The target was a DUF6984 family protein from Neisseria.

Target sequence: MAHPRPLDEREQRLLAILTARIFPPYRHSNFRHCGLVLPLDDGGMGSLRFVCPDAAAEETGGILPVAEYQADDSDGIPVLATLYALSDGSLYEIGIWKADFQAVRDFPP

Starting nanobody (VHH), numbered sequentially along the chain: QVQLVESGGGLVQPGGSLRLSCAASGFIIRLYGMSWVRQAPGEGFEWVSSISSGGKKFDGDSAKGRFTTSRDDAKNTLYLQMSNLQPEDTGVYYCATRAFHVSLGARLSWGQGTQVTVSS

All structures and binding effects described here came from computation rather than measurement.

Trial 1 introduced G33I, G54E and R98I. Binder Gly33 had grazed target Trp97, the Gly54 backbone had hydrogen-bonded to target Glu68, and Arg98 had formed a salt bridge with target Glu93. The modelled interface was plausibly more stable, and this design became the running best. Ile33 met target Leu80 and Trp97, Glu54 met Phe23, and Ile98 met Met45 and Phe101. Covering these hydrophobic side chains probably outweighed the lost salt bridge, although no substitution was tested alone.

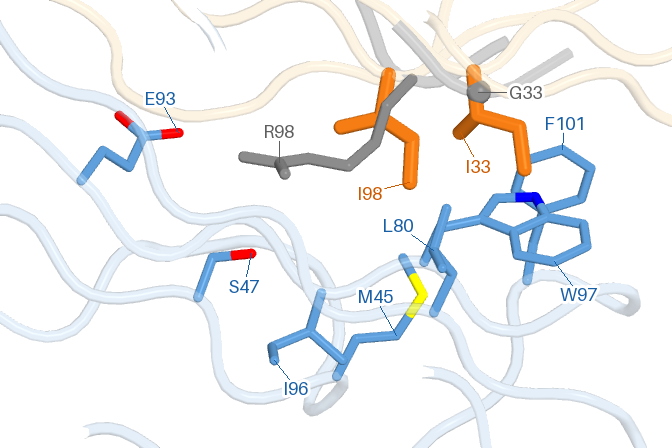
R98I and G33I near target Met45, Leu80, Trp97 and Phe101, with old side chains gray, new ones orange and target residues blue. Dashes in these pictures mark polar contacts in a single prediction; the description keeps to bonds found in a majority of the models.

Trial 2 tested S52L and V102F. Binder Ser52 had hydrogen-bonded to target Glu68, and Val102 had rested against target Glu59. The predicted interaction was severely undermined, and the pair was discarded. The binder could not be placed reliably. Leucine cannot replace the serine hydroxyl, and either larger side chain may have caused crowding.

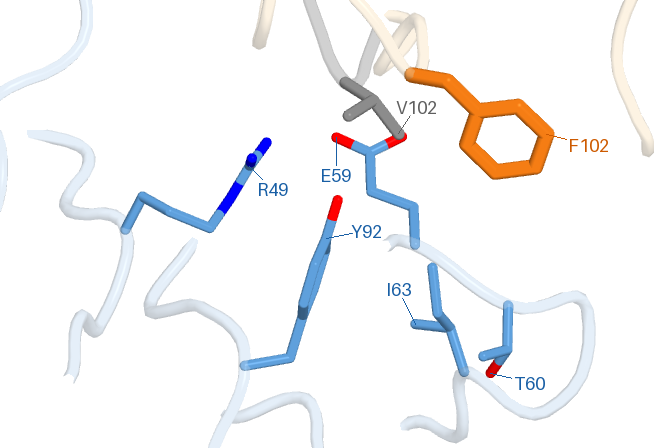
V102F near target Arg49, Glu59 and Tyr92.

In trial 3, the binder was altered by S35Y and S53R. Ser35 had lightly touched target Trp97 and Phe101, while Ser53 had hydrogen-bonded to target Glu68. Its predicted grip was greatly loosened, and neither change was kept. No dependable binding geometry emerged. Although arginine complements glutamate in charge, these serine sites may have lacked room for large residues.

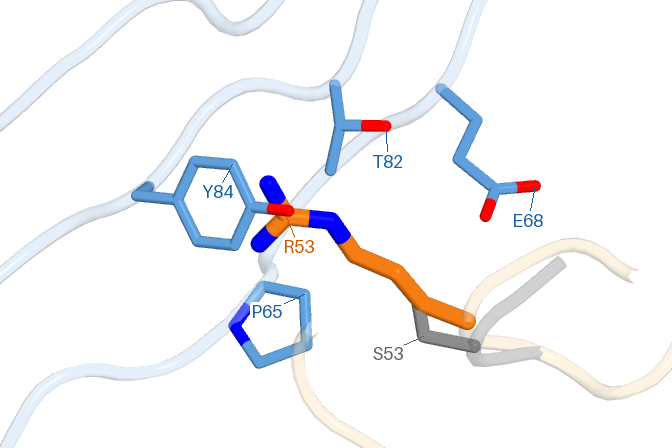
S53R laid onto the earlier design's pose, near target Pro65 and Glu68.

Trial 4 combined F100V and A106T. Binder Phe100 had contacted target Ile63, Tyr84, Tyr92 and Glu93, and Ala106 had skimmed target Leu40, Asp41 and Asp42. The binder was expected to bind more tightly and became the running best. Val100 retained all but Ile63, Thr106 only brushed Asp41, and binder Tyr32 gained contact with target Tyr84. The compact valine may have let neighboring residues settle closer, but its effect was not isolated.

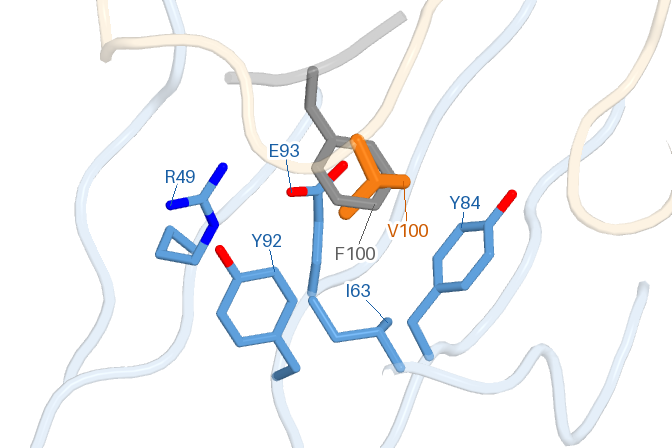
F100V near target Ile63, Tyr84, Tyr92 and Glu93.

Trial 5 paired S53L with V102L. Binder Ser53 had touched target Pro65 and hydrogen-bonded to Glu68 through both backbone and side chain, whereas Val102 had just reached target Arg49. The modelled complex weakened sharply, and the running best stood. The binder's position was uncertain, so new contacts could not be assigned. Losing the serine hydroxyl was a possible cause.

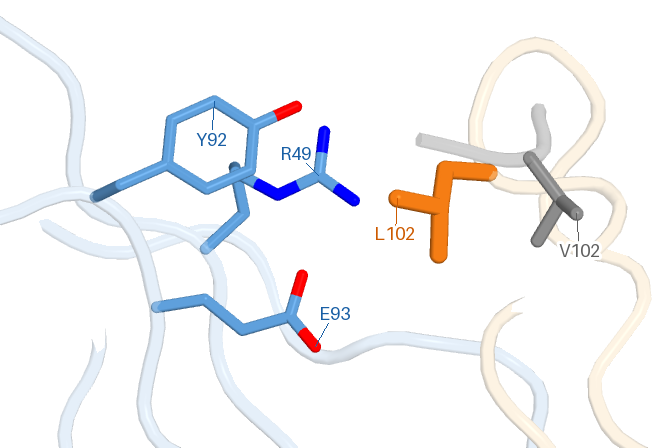
V102L laid onto the earlier design's pose, near target Arg49, Tyr92 and Glu93.

Trial 6 applied S53L and V102L to the same parent, together with L31H. Binder Leu31 had lain against target Pro65, with its backbone hydrogen-bonded to target Tyr84. The predicted interface was far less stable, and the variant was dropped. His31 and Leu53 both touched Pro65, and Leu102 grazed target Arg49 and Tyr92. However, the hydrogen bonds from binder positions 31, 53 and 54 were gone, suggesting that nonpolar contact could not substitute for this polar anchoring.

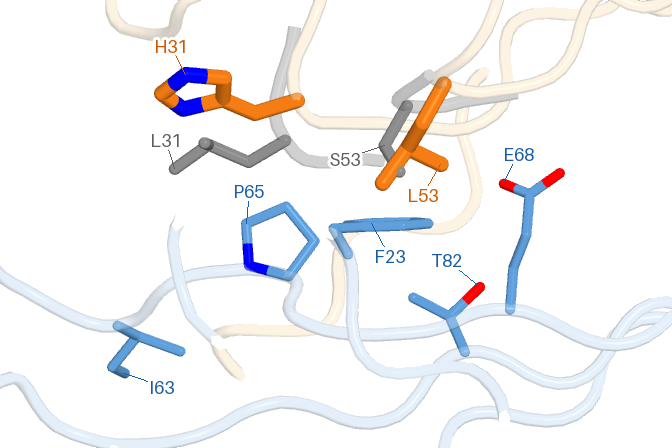
S53L and L31H near target Phe23, Pro65 and Glu68.

Trial 7 introduced L104Y and R107K. Binder Leu104 had brushed target Leu40 and Arg49. Arg107, though close to the like charge of Arg49, had contacted Leu40 and formed a salt bridge with target Glu93. The computed interaction was strongly undermined, and both changes were set aside. Neither new residue held a persistent contact. Lysine preserved the charge but perhaps lacked the reach and hydrogen-bonding geometry of arginine.

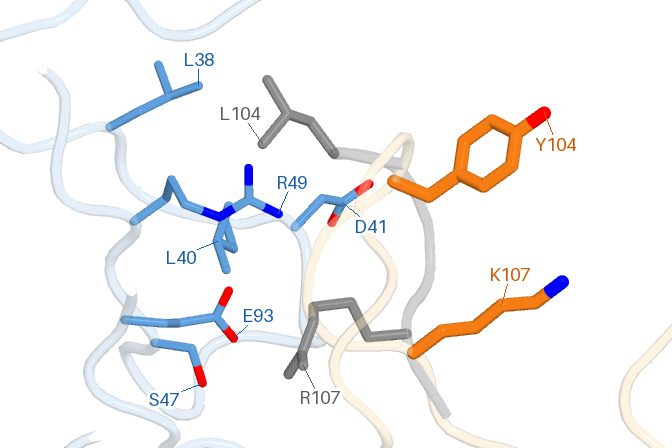
R107K and L104Y near target Leu40, Arg49 and Glu93.

In trial 8, the binder was altered by Y32F, I33N and T106N. Tyr32 had contacted target Tyr84, Ile33 had covered target Leu80 and Trp97, and Thr106 had skimmed target Asp41. Its modelled grip was much looser, and the running best was retained. The binder shifted: Asn106 met Asp41 and Asp42, but Phe32 made no lasting contact, Asn33 kept only Trp97, and binder Leu31 disengaged. Polar asparagine was probably a poor partner for the hydrophobic Leu80 and Trp97 surface.

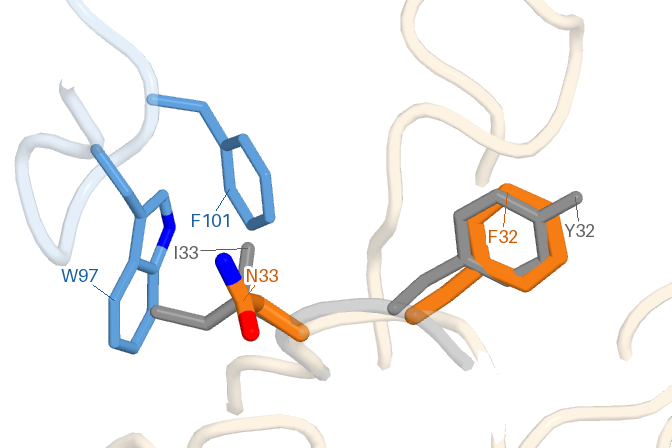
I33N and Y32F, with the old binder laid onto the new pose, near target Trp97 and Phe101.

Trial 9 tested F58L and V102T. Binder Phe58 had rested on target Gln70 and Trp97, and Val102 had lightly touched target Arg49. Tighter binding was expected, and this design became the running best. Leu58 kept both partners, while Thr102 contacted target Glu59. Leucine may have fitted more easily, and threonine offered a valine-like shape better suited to charged surroundings, but their contributions could not be separated.

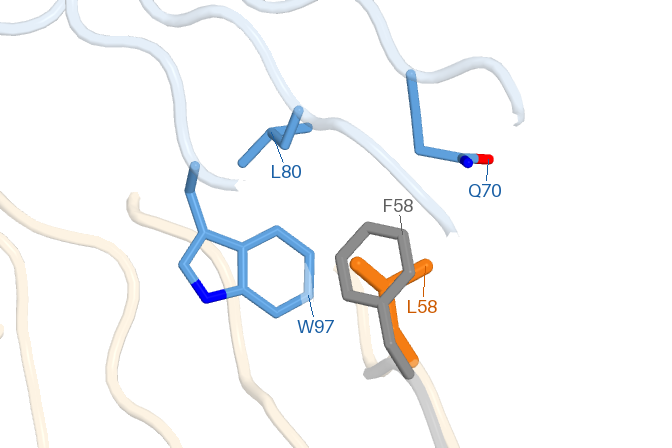
F58L near target Gln70, Leu80 and Trp97.

Trial 10 combined Y32G and I98P. Binder Tyr32 had lain against target Tyr84, and Ile98 against target Met45 and Trp97. The predicted complex weakened greatly, and the pair was not kept. Gly32 scarcely reached Tyr84, and Pro98 retained only Trp97. Removing the aromatic ring probably cost packing, while proline may have distorted the base of the binder's CDR3 loop.

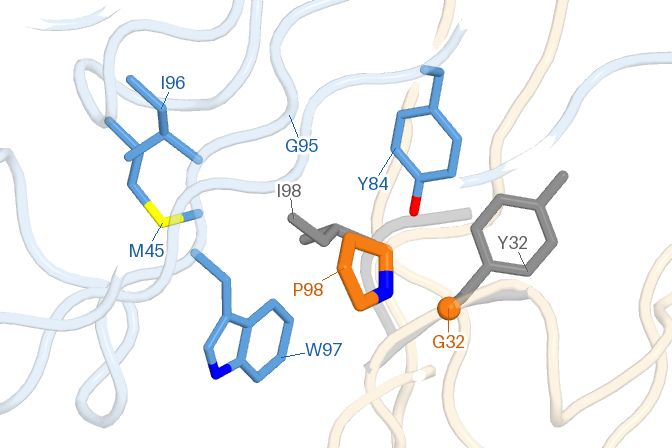
I98P and Y32G near target Met45, Tyr84 and Trp97.

Trial 11 paired K56T with L58W. Binder Lys56 and Leu58 had both touched target Gln70, and Leu58 had also met target Trp97. The modelled interface was far less stable, leaving the running best unchanged. No trustworthy placement was obtained. Tryptophan may have been too large for a site that had accommodated leucine and phenylalanine, though shortening Lys56 could also have mattered.

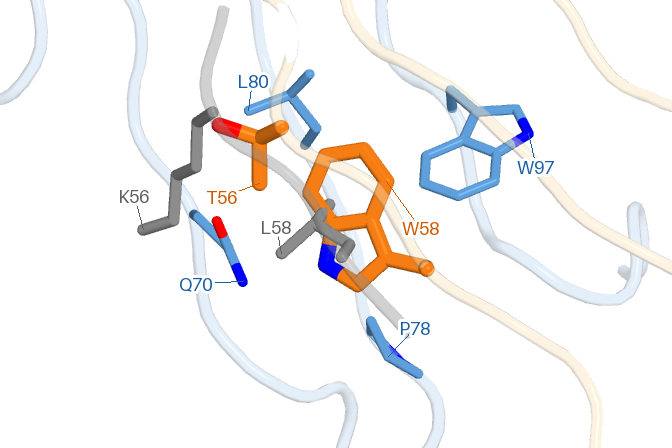
L58W and K56T near target Gln70, Pro78 and Trp97.

Trial 12 introduced S50T, T102D and L108I. Binder Ser50, Thr102 and Leu108 had contacted target Trp97, Glu59 and Phe101, respectively. The predicted interaction was heavily undermined, and the variant was discarded. Thr50 kept Trp97, and Ile108 added target Met45. Asp102, however, left Glu59 and only grazed target Arg49 and Tyr92, while binder His101 lost its backbone hydrogen bond to Tyr92. Repulsion between Asp102 and nearby target glutamates was one possible explanation.

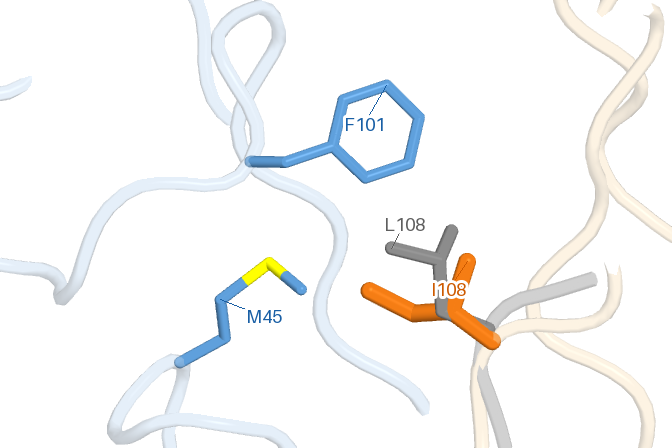
L108I near target Met45 and Phe101.

In trial 13, the binder was altered by Y32V and I98K, at the positions contacting target Tyr84 and target Met45 and Trp97, respectively. Its computed grip was greatly loosened, and neither change was retained. Val32 hardly reached Tyr84. Lys98 formed a salt bridge with target Asp42 and hydrogen bonds to Ser47 and the Ile96 backbone. These gains apparently failed to offset the lost aromatic contact or the cost of burying a charge.

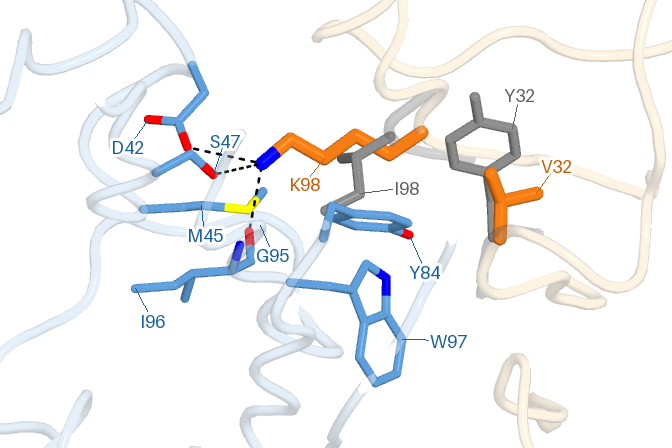
I98K and Y32V near target Asp42, Ser47, Tyr84 and Ile96.

Trial 14 tested S52K and R107L. Binder Ser52 had hydrogen-bonded to target Glu68, and Arg107 had touched target Leu40 and paired with Glu93. The binder was expected to bind much less tightly, and the running best stood. Its orientation could not be established. Leucine could not preserve the salt bridge, and lysine, despite its complementary charge, may have been too long for position 52.

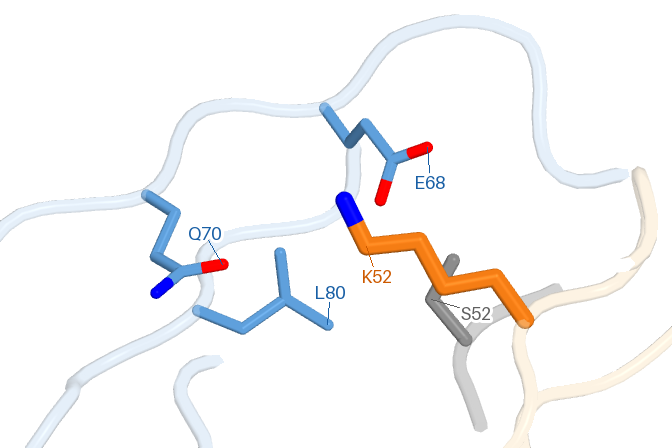
S52K near target Glu68, Gln70 and Leu80.

Trial 15 combined I98A and H101Q. Binder Ile98 had contacted target Met45 and Trp97, and His101 had made backbone hydrogen bonds with target Arg49 and Tyr92. The modelled complex stayed about as strong, and the running best was retained. Ala98 only brushed target Met45 and Phe101, and Gln101 grazed Arg49. Binder Val100 exchanged target Tyr84 and Tyr92 for Leu40, and Arg107 gained target Asp42. The contacts did not clearly explain why these losses were tolerated.

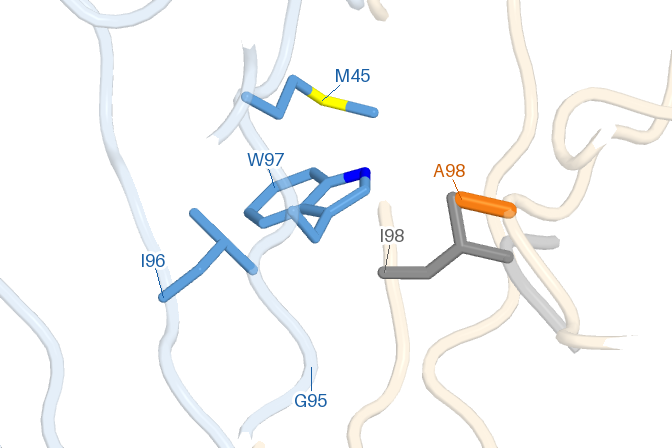
I98A near target Met45, Ile96 and Trp97.

Trial 16 paired E54Y with H101Y. Binder Glu54 had touched target Phe23 and Glu68, forming a backbone hydrogen bond to the latter despite their like charges. His101 had made backbone hydrogen bonds with target Arg49 and Tyr92. The predicted interface was plausibly as stable as before, and the pair was not adopted. Tyr54 kept Phe23 and the Glu68 bond, and Tyr101 kept the Tyr92 bond, although binder Val100 lost target Tyr84 and Tyr92. Reliance on backbone bonds may explain the tolerance at both positions.

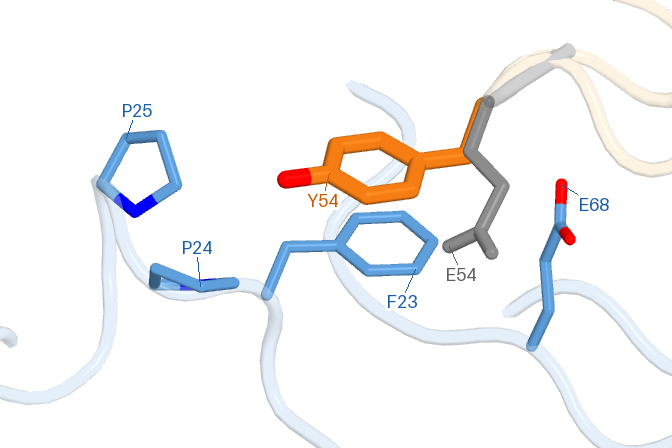
E54Y near target Phe23, Pro24 and Glu68.

The best design overall came from trial 9 and carried G33I, G54E, F58L, R98I, F100V, V102T and A106T. Its interface was modelled with confidence, and it was predicted to bind far better than the starting nanobody.

Final sequence: QVQLVESGGGLVQPGGSLRLSCAASGFIIRLYIMSWVRQAPGEGFEWVSSISSEGKKLDGDSAKGRFTTSRDDAKNTLYLQMSNLQPEDTGVYYCATIAVHTSLGTRLSWGQGTQVTVSS

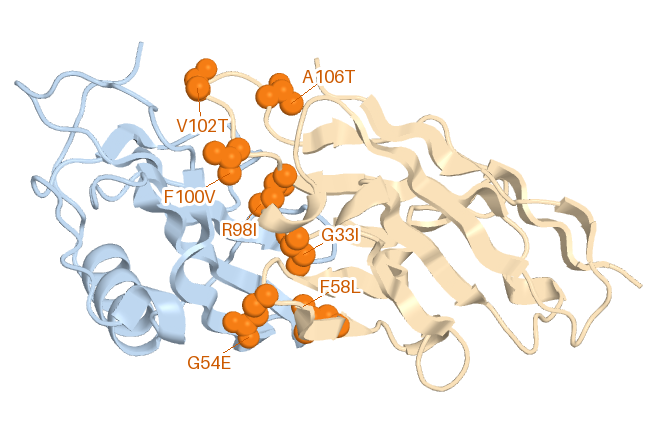
The whole final complex, with the target pale blue, the binder pale orange and side chains differing from the start shown as orange spheres.

Because substitutions were tested in groups, preferences at individual positions remained inferences. The predictions favored covering the hydrophobic target surface of Met45, Leu80, Trp97 and Phe101 with moderately sized aliphatic residues, namely binder Ile33, Leu58, Ile98 and Leu108, alongside framework Trp47 and Trp110. They also favored small hydroxyl side chains at binder positions 52 and 53 for target Glu68, and arginine at 107 for target Glu93. Binder Leu31, Tyr32 and Val100 suited the region around target Pro65 and Tyr84, and a small, neutral threonine at 102 suited target Glu59. Binder positions 54 and 101 appeared more permissive, and alanine was tolerated at 98. The predictions argued against bulky residues at binder positions 35, 52, 53 and 102, tryptophan at 58, asparagine at 33, proline or positive charge at 98, negative charge at 102, and replacing Tyr32 or Arg107.